Molecular recognition between a minibinder and a molybdopterin synthase sulfur carrier subunit

The target was the molybdopterin synthase sulfur carrier subunit from unclassified Candidatus Bathyarchaeota.

Target sequence: MKVEVRVYAGLRRVLGGKNLIVKMEEGARVKDLVLKLGGKVEASGNLLLGGLRLAEASLIVLVNGRNINSLNGPDTVLREGDLVAFMPVTEGG

Starting binder sequence: GISDEELREFLRRVREKGSPELAARVRELEKRVEARAADKALAKRYVRMYERNKPMYDGPEDQRYLMKGIAIQLLDVMEQ

A model of the two together, with the target as the first chain:
């Protein structure tokens, strides 16, 4: 299956573009996508991408306009044609 | 700080550019922030977060998407 990935702000330099089409195995999850993009899954289950953590409110991840925190978090299942957005947000400016 | 007018404008822009589902959620949030000072204060913190991060985003389209993402996070918190 294929998903569209949009990245914003400083993640564009890390990932080398702003819009990507990513090929995934059927049944892949958001965490599998993060790993494929060069990120990490911490022992706590938190996702890291470009040095940003989801759990620290430094990275907003949306699937089709829905925050994954309202879905299944890192375990959210992706489907053909899904749009996944990674948006860095900093509290400290 | 964030003024009441700035909060109202932020929520209006999210509502007007959102899907019918998002717009309905924002309309309920608008009612809550007018009725409850604690909800208003929380919502203003998220508008401040948007304003702080806006310059890091490349142009109006990306900034509108940031606005949407922050609003959705606020809605998720308030609807707990």
């Amino acid at each position: 299956m294929k998903v569209e990935v949009r990245v914003y702000a400083g993640l564009r330099r890390v990932l080398g573009g702003k819009n990507l089409i990513v090929k995934m195995e059927e049944g892949a999850r958001v965490k599998d996508l993060v790993l494929k993009l060069g990120g990490k899954v911490e022992a706590s289950g938190n996702l890291l991408l470009g040095g940003l953590r989801l759990a620290e409110a430094s990275l907003i991840v949306l699937v089709n306009g829905r925050n994954i925190n309202s879905l299944n978090g890192p375990d959210t299942v992706l489907r053909e044609g899904d749009l996944v957005a990674f948006m860095p947000v900093t509290e400290g400016g | 700080g964030i003024s009441d007018e700035e909060l109202r404008e932020f929520l209006r822009r999210v509502r007007e550019k959102g899907s019918p589902e998002l717009a309905a959620r924002v309309r309920e949030l608008e009612k809550r922030v007018e009725a409850r000072a604690a909800d208003k204060a929380l919502a203003k913190r998220y508008v401040r977060m948007y304003e702080r991060n806006k310059p890091m985003y490349d142009g109006p389209e990306d900034q509108r998407y940031l606005m949407k993402g922050i609003a959705i996070q606020l809605l998720d918190v308030m609807e707990q």

All structures were computed, and every effect came from comparing predicted interfaces rather than from measurement.

In the first round, Gln73Leu in the binder's fourth helix was predicted to boost binding. Both side chains lay against the target's Ile60, but leucine probably made a better partner for that nonpolar strand residue than a polar amide did. Elsewhere, the binder's Leu66 reached the target's Met87, and its Asp76 switched hydrogen-bond partners from Ser70 to Asn67. This variant became the template, the best design so far and the basis for further mutations.

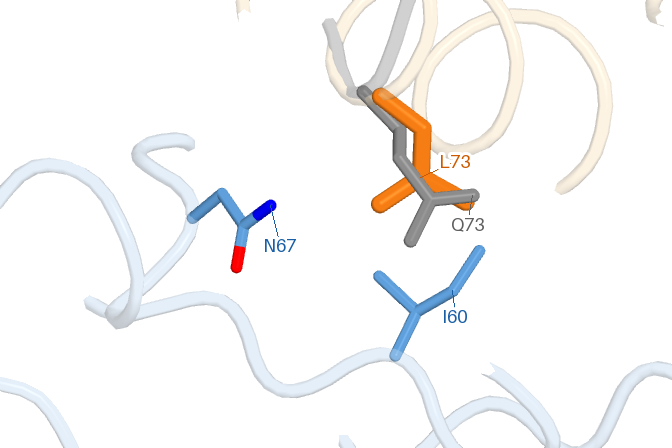
Gln73Leu near the target's Ile60 and Asn67, with the old side chain in gray, the new one in orange and target residues in blue. Here and below, any dashes link polar atoms that lie close in one sampled model; only those that persist from model to model count as bonds in the text.

Leu66Asp, in the same helix, had a strongly negative predicted effect. Leucine had rested on the target's Met87, whereas the variant could not be placed on the target with confidence. Burying a carboxylate against methionine would cost it its water without supplying a polar partner, a likely reason for the loss.

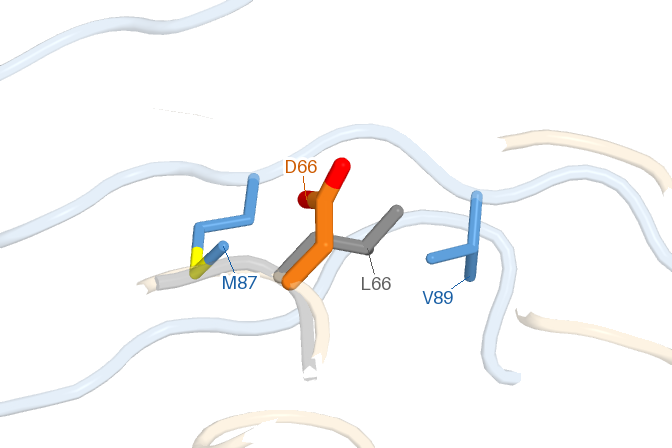
Leu66Asp, overlaid on the template's pose, near the target's Met87 and Val89.

Asp76Phe, near the end of that helix, was predicted to bind far worse. The aspartate had hydrogen-bonded to the target's Asn67, and with phenylalanine no reliable binding arrangement emerged. The ring's bulk or its inability to make that bond could have been responsible.

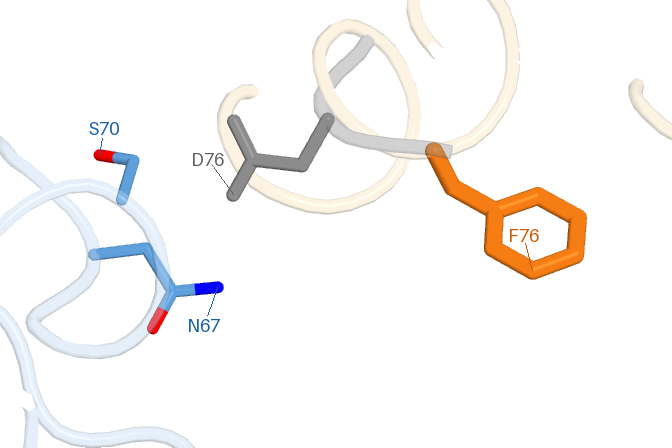
Asp76Phe, overlaid on the template's pose, near the target's Asn67 and Ser70.

Combining Met49Leu and Asn53Ser in the third helix with Gly69Ala in the fourth gave a better predicted binder. Met49 had only grazed the target's Glu91, while leucine settled against both Val89 and Glu91. Ser53 preserved asparagine's contact with the target's Val89 and its hydrogen bond to the Thr90 backbone. Ala69 met the target's Ile60 and Met87, where glycine had offered little surface, and the binder's Met56 gained contacts with Pro88 and Val89. Closer nonpolar packing plausibly explained the gain, although no single mutation could be credited. All three entered the template.

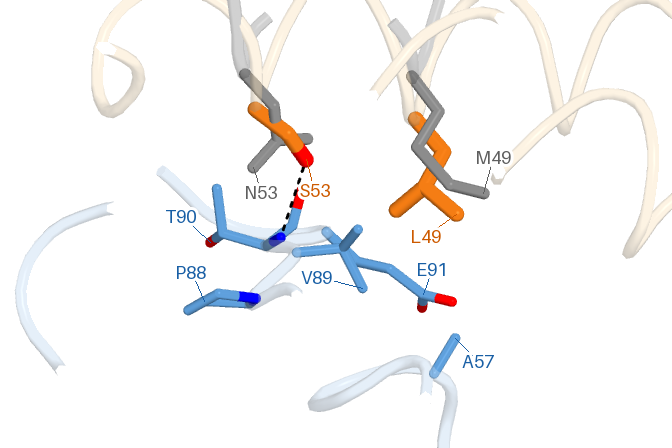
Asn53Ser and Met49Leu beside the target's Pro88, Val89, Thr90 and Glu91.

With Asp76Ala, the predicted effect was strongly negative. The hydrogen bond to the target's Asn67 was no longer possible, and the complex could not be modelled reliably. Since a small side chain fared as poorly as a large one, the missing polar group seemed a better explanation than crowding.

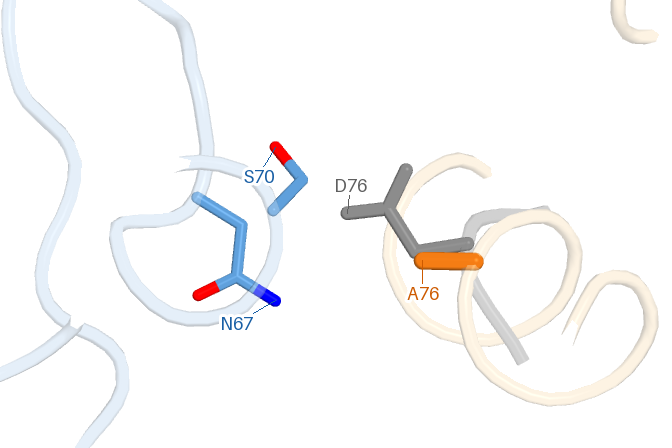
Asp76Ala, overlaid on the template's pose, near the target's Asn67 and Ser70.

Ala69Glu was predicted to diminish binding. Alanine had fitted against the target's Ile60 and Met87; glutamate kept Met87 but traded Ile60 for Leu62. Its charge thus lay among nonpolar side chains, which probably could not compensate for the loss of hydration.

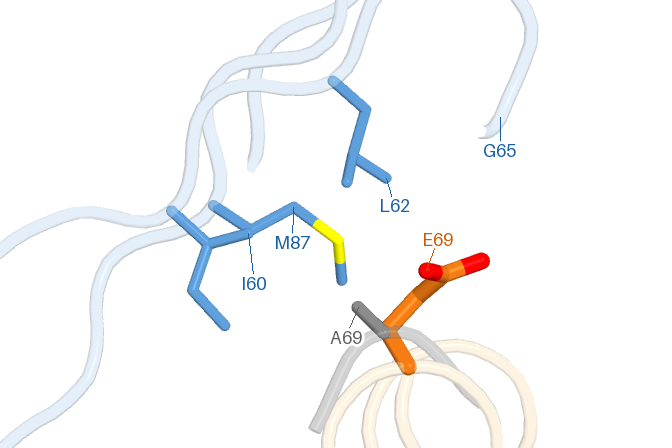
Ala69Glu among the target's Ile60, Leu62, Gly65 and Met87.

Tyr65Asp, in the fourth helix, was predicted to bind better. Tyrosine had spread across the target's Tyr8, Leu62 and Met87. Aspartate touched only Tyr8, but formed a hydrogen bond with it. A well-placed polar partner was apparently worth more here than a broad aromatic contact, and the mutation joined the template.

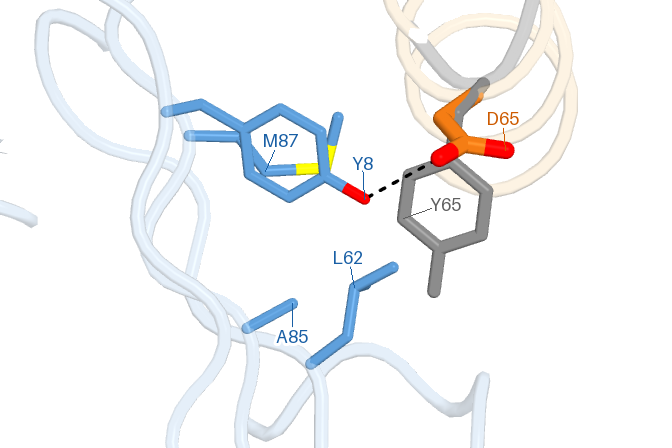
Tyr65Asp near the target's Tyr8, Leu62, Ala85 and Met87.

Tyr57Met, in the loop between the third and fourth helices, was next combined with Asp62Asn and Leu73Val in the fourth, yielding a much poorer predicted binder. Tyr57 had touched the target's Tyr8, Ala9, Met87 and Pro88 and hydrogen-bonded to the Pro88 backbone; methionine retained only Tyr8. Neutral Asn62 stayed against the target's Tyr8 but lacked aspartate's salt bridge to Arg12. Val73 kept leucine's partners, Ile60 and Asn67. The first two mutations were the likelier causes, though their effects were not separated.

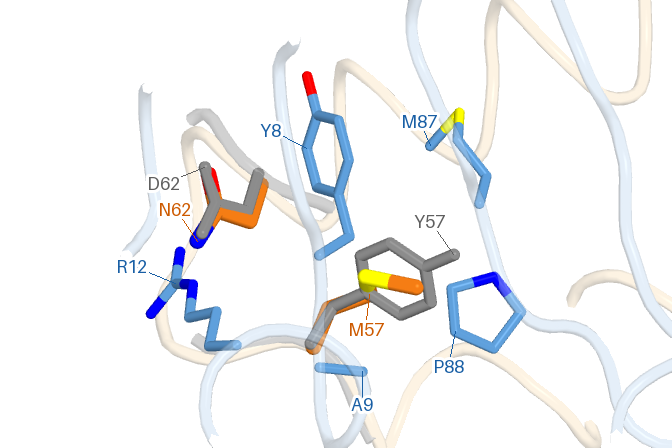
Tyr57Met and Asp62Asn near the target's Tyr8, Ala9, Arg12, Met87 and Pro88.

Together, Arg48Glu, Ser53Asn and Met56Lys in the third helix had an essentially neutral predicted effect. Position 48 made no lasting contact with either charge, and Asn53 reproduced serine's interactions with the target's Val89 and Thr90. Lys56 replaced methionine's packing along the target's Pro88, Val89 and Thr90 with a hydrogen bond to Thr90, perhaps a roughly even exchange. The template was unchanged.

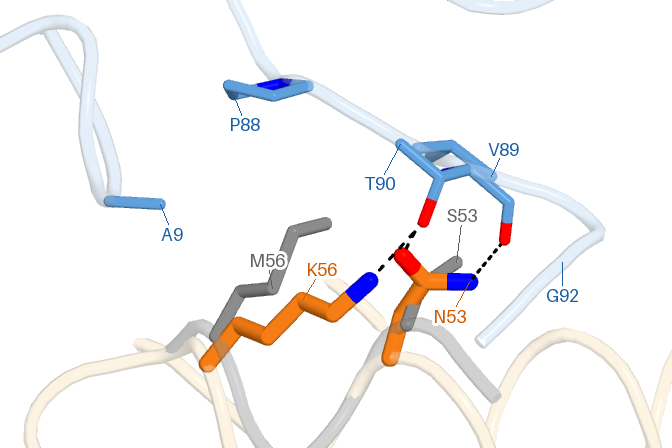
Ser53Asn and Met56Lys beside the target's Pro88, Val89 and Thr90.

A variant carrying Arg52Tyr in the third helix, Tyr57Met and Leu73Lys was predicted to bind far worse. It had no dependable pose from which to read new contacts. Arg52 had merely brushed the target's Thr90 and Glu91, but the other mutations removed the well-connected Tyr57 ring and put a charge where leucine had met the target's Ile60. Either could have mattered, and Arg52Tyr could not be judged separately.

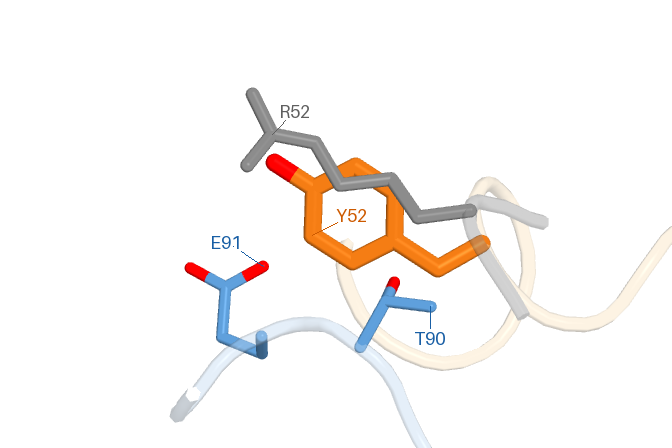
Arg52Tyr, overlaid on the template's pose, near the target's Thr90 and Glu91.

Leu49Phe left predicted binding about the same. Phenylalanine kept leucine's contacts with the target's Val89 and Glu91 and also reached Gly92. This edge of the interface appeared to have room for a larger hydrophobic group without rewarding it, and leucine stayed.

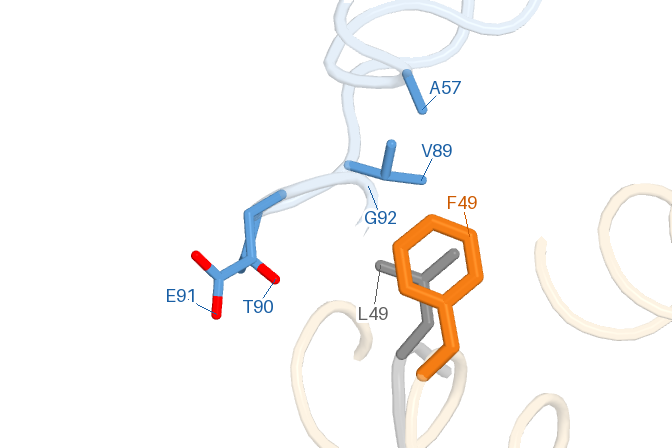
Leu49Phe beside the target's Val89, Thr90, Glu91 and Gly92.

Asp58Glu, in the loop after the third helix, was likewise predicted to make little difference. Both residues formed a salt bridge with the target's Arg12, suggesting that the pairing could absorb an extra methylene group. The template kept aspartate.

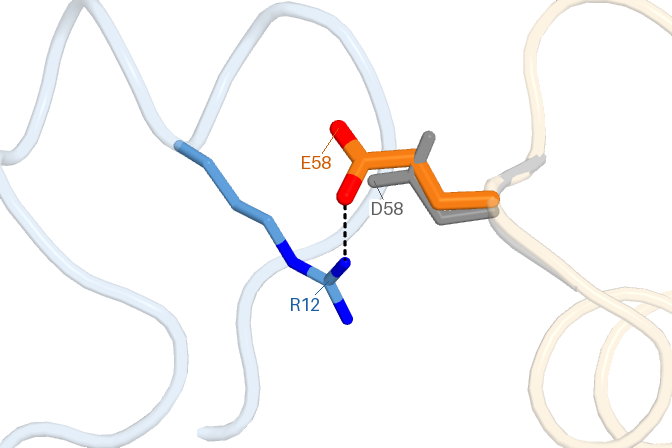
Asp58Glu with the target's Arg12.

Ser53Trp was predicted to diminish binding sharply. Tryptophan touched the target's Val89 and Thr90 but lost serine's hydrogen bond to the Thr90 backbone. The binder's Leu49 and Met56 both came away from Val89, and Met56 also from Pro88, as though the bulky indole had wedged the third helix away from the target's loop.

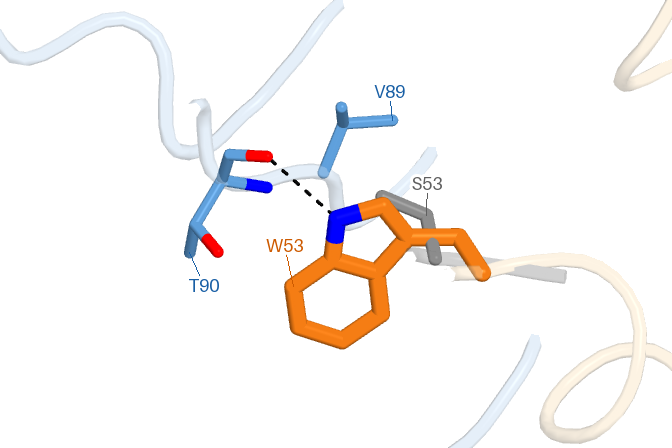
Ser53Trp against the target's Val89 and Thr90.

The predicted effect of Tyr57Arg was strongly negative, and the variant's placement on the target was uncertain. Arginine can donate hydrogen bonds, but its flexible, charged chain was probably a poor substitute for a ring fitted among the target's Tyr8, Ala9, Met87 and Pro88. This single mutation showed that a change at position 57 was enough to undermine the modelled complex.

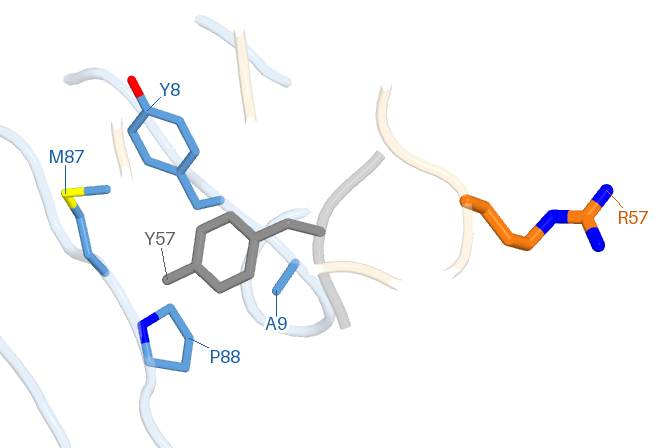
Tyr57Arg, overlaid on the template's pose, near the target's Tyr8, Ala9, Met87 and Pro88.

Ala38Lys, Ala41Pro and Val47Leu, all in the third helix, were together predicted to bind about as well as the template. None of these positions had a persistent target contact before or after, which probably explained why even a helix-disfavoring proline was tolerated. They were not carried forward.

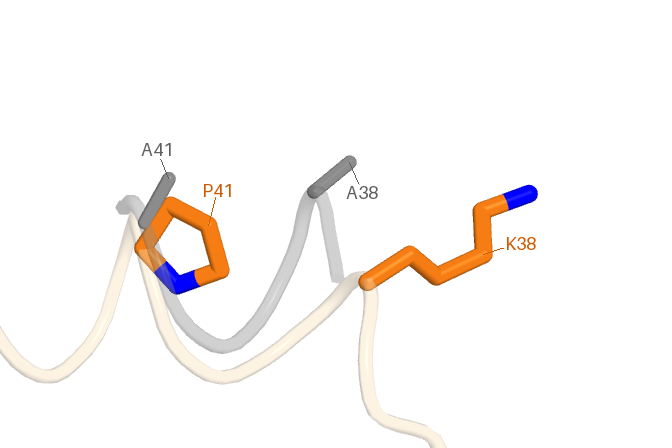
Ala38Lys and Ala41Pro, with no target residue close enough to be drawn.

For Ile72Val, in the fourth helix, the predicted effect was negligible. Both side chains only skimmed the target's Gly65 and Asn67, so the deleted carbon had presumably contributed little. Isoleucine was retained.

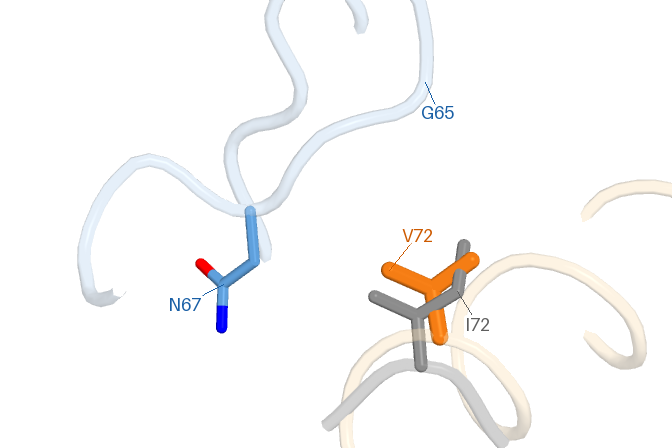
Ile72Val near the target's Gly65 and Asn67.

Ser53His made a poorer predicted binder. Histidine kept a hydrogen bond to the target's Thr90 backbone and added one to that of Val89, but the binder's Met56 lost its packing on Pro88, Val89 and Thr90. As with tryptophan, a ring here seemed to displace a neighbor, and the extra bonding did not make up for it.

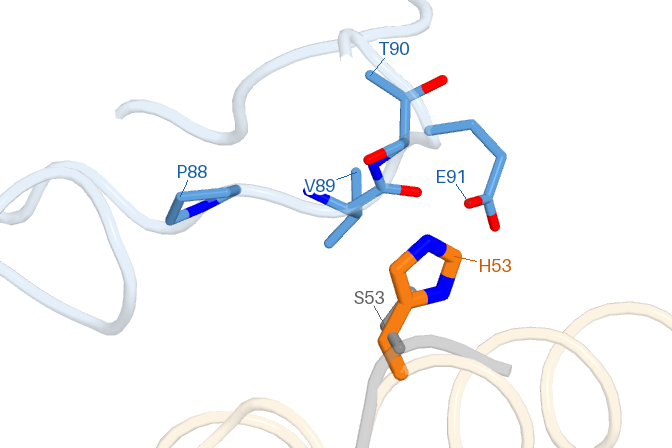
Ser53His beside the target's Pro88, Val89, Thr90 and Glu91.

Ala69Asp was predicted to bind far worse. Alanine had sat against the target's Met87, while the variant had no well-defined pose. The result echoed the milder penalty for glutamate, whose longer chain may have let it hold its charge farther from the nonpolar surface.

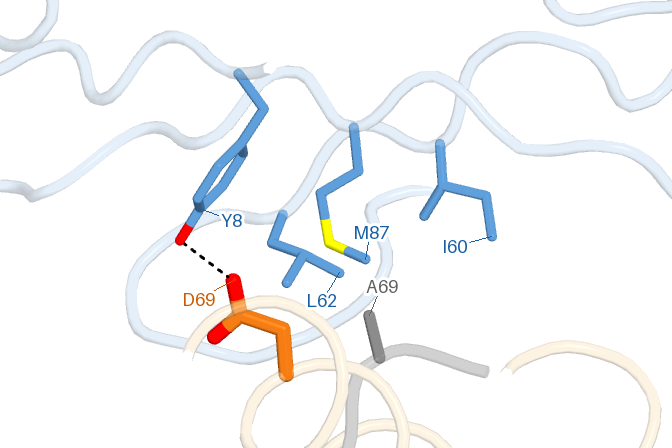
Ala69Asp, overlaid on the template's pose, near the target's Tyr8, Ile60, Leu62 and Met87.

Tyr57Leu, Ile72Asn and Asp76Asn together produced a much poorer predicted binder, for which no trustworthy complex was obtained. Leucine lacked the ring and hydroxyl of Tyr57, Asn72 altered a marginal contact, and Asn76 neutralized an aspartate that in this template hydrogen-bonded to the target's Ser70. Earlier single mutations pointed to positions 57 and 76, but the loss could not be apportioned.

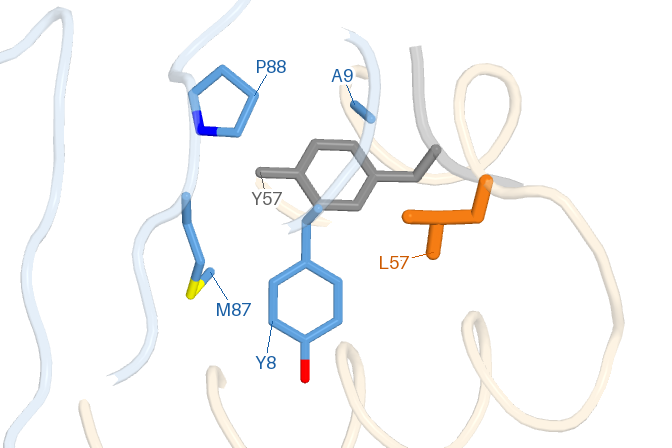
Tyr57Leu, overlaid on the template's pose, near the target's Tyr8, Ala9, Met87 and Pro88.

The best design overall was therefore the template established in the seventh round, carrying Met49Leu, Asn53Ser, Tyr65Asp, Gly69Ala and Gln73Leu. It was predicted to bind far better than the starting design, with a confidently modelled interface.

Final binder sequence: GISDEELREFLRRVREKGSPELAARVRELEKRVEARAADKALAKRYVRLYERSKPMYDGPEDQRDLMKAIAILLLDVMEQ

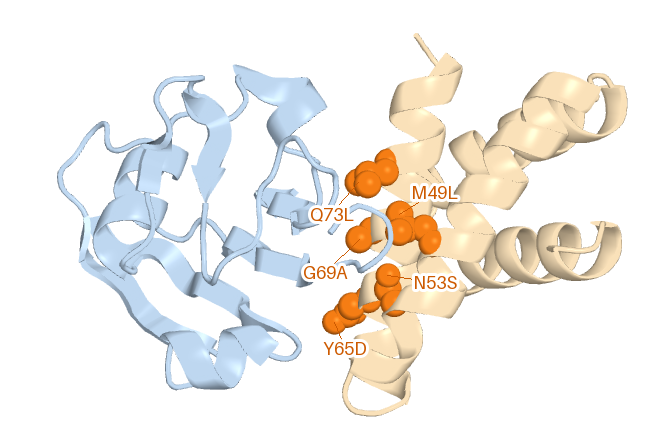
The whole final complex, with the target in pale blue, the binder in pale orange and side chains that differ from the start as orange spheres.

The predictions favored a binder that covered the target's Met87 and Ile60 with nonpolar side chains: leucine at 66 and 73 and a small alanine at 69. They favored tyrosine at 57, lying across the target's Tyr8, Ala9, Met87 and Pro88 and bonding to the Pro88 backbone. Around this core, they favored acidic residues with specific target partners: Asp65 for Tyr8, Asp76 for Asn67 or Ser70, and Asp62 with either aspartate or glutamate at 58 for Arg12. Along the target's Pro88 to Glu91 stretch, leucine or phenylalanine served at binder position 49, and a compact hydrogen-bonding residue such as serine or asparagine at 53 left room for Met56 to pack. The changes to avoid, by these predictions, were carboxylates at 66 or 69, bulky rings at 53, nonpolar replacements for Asp76 and loss of the tyrosine at 57.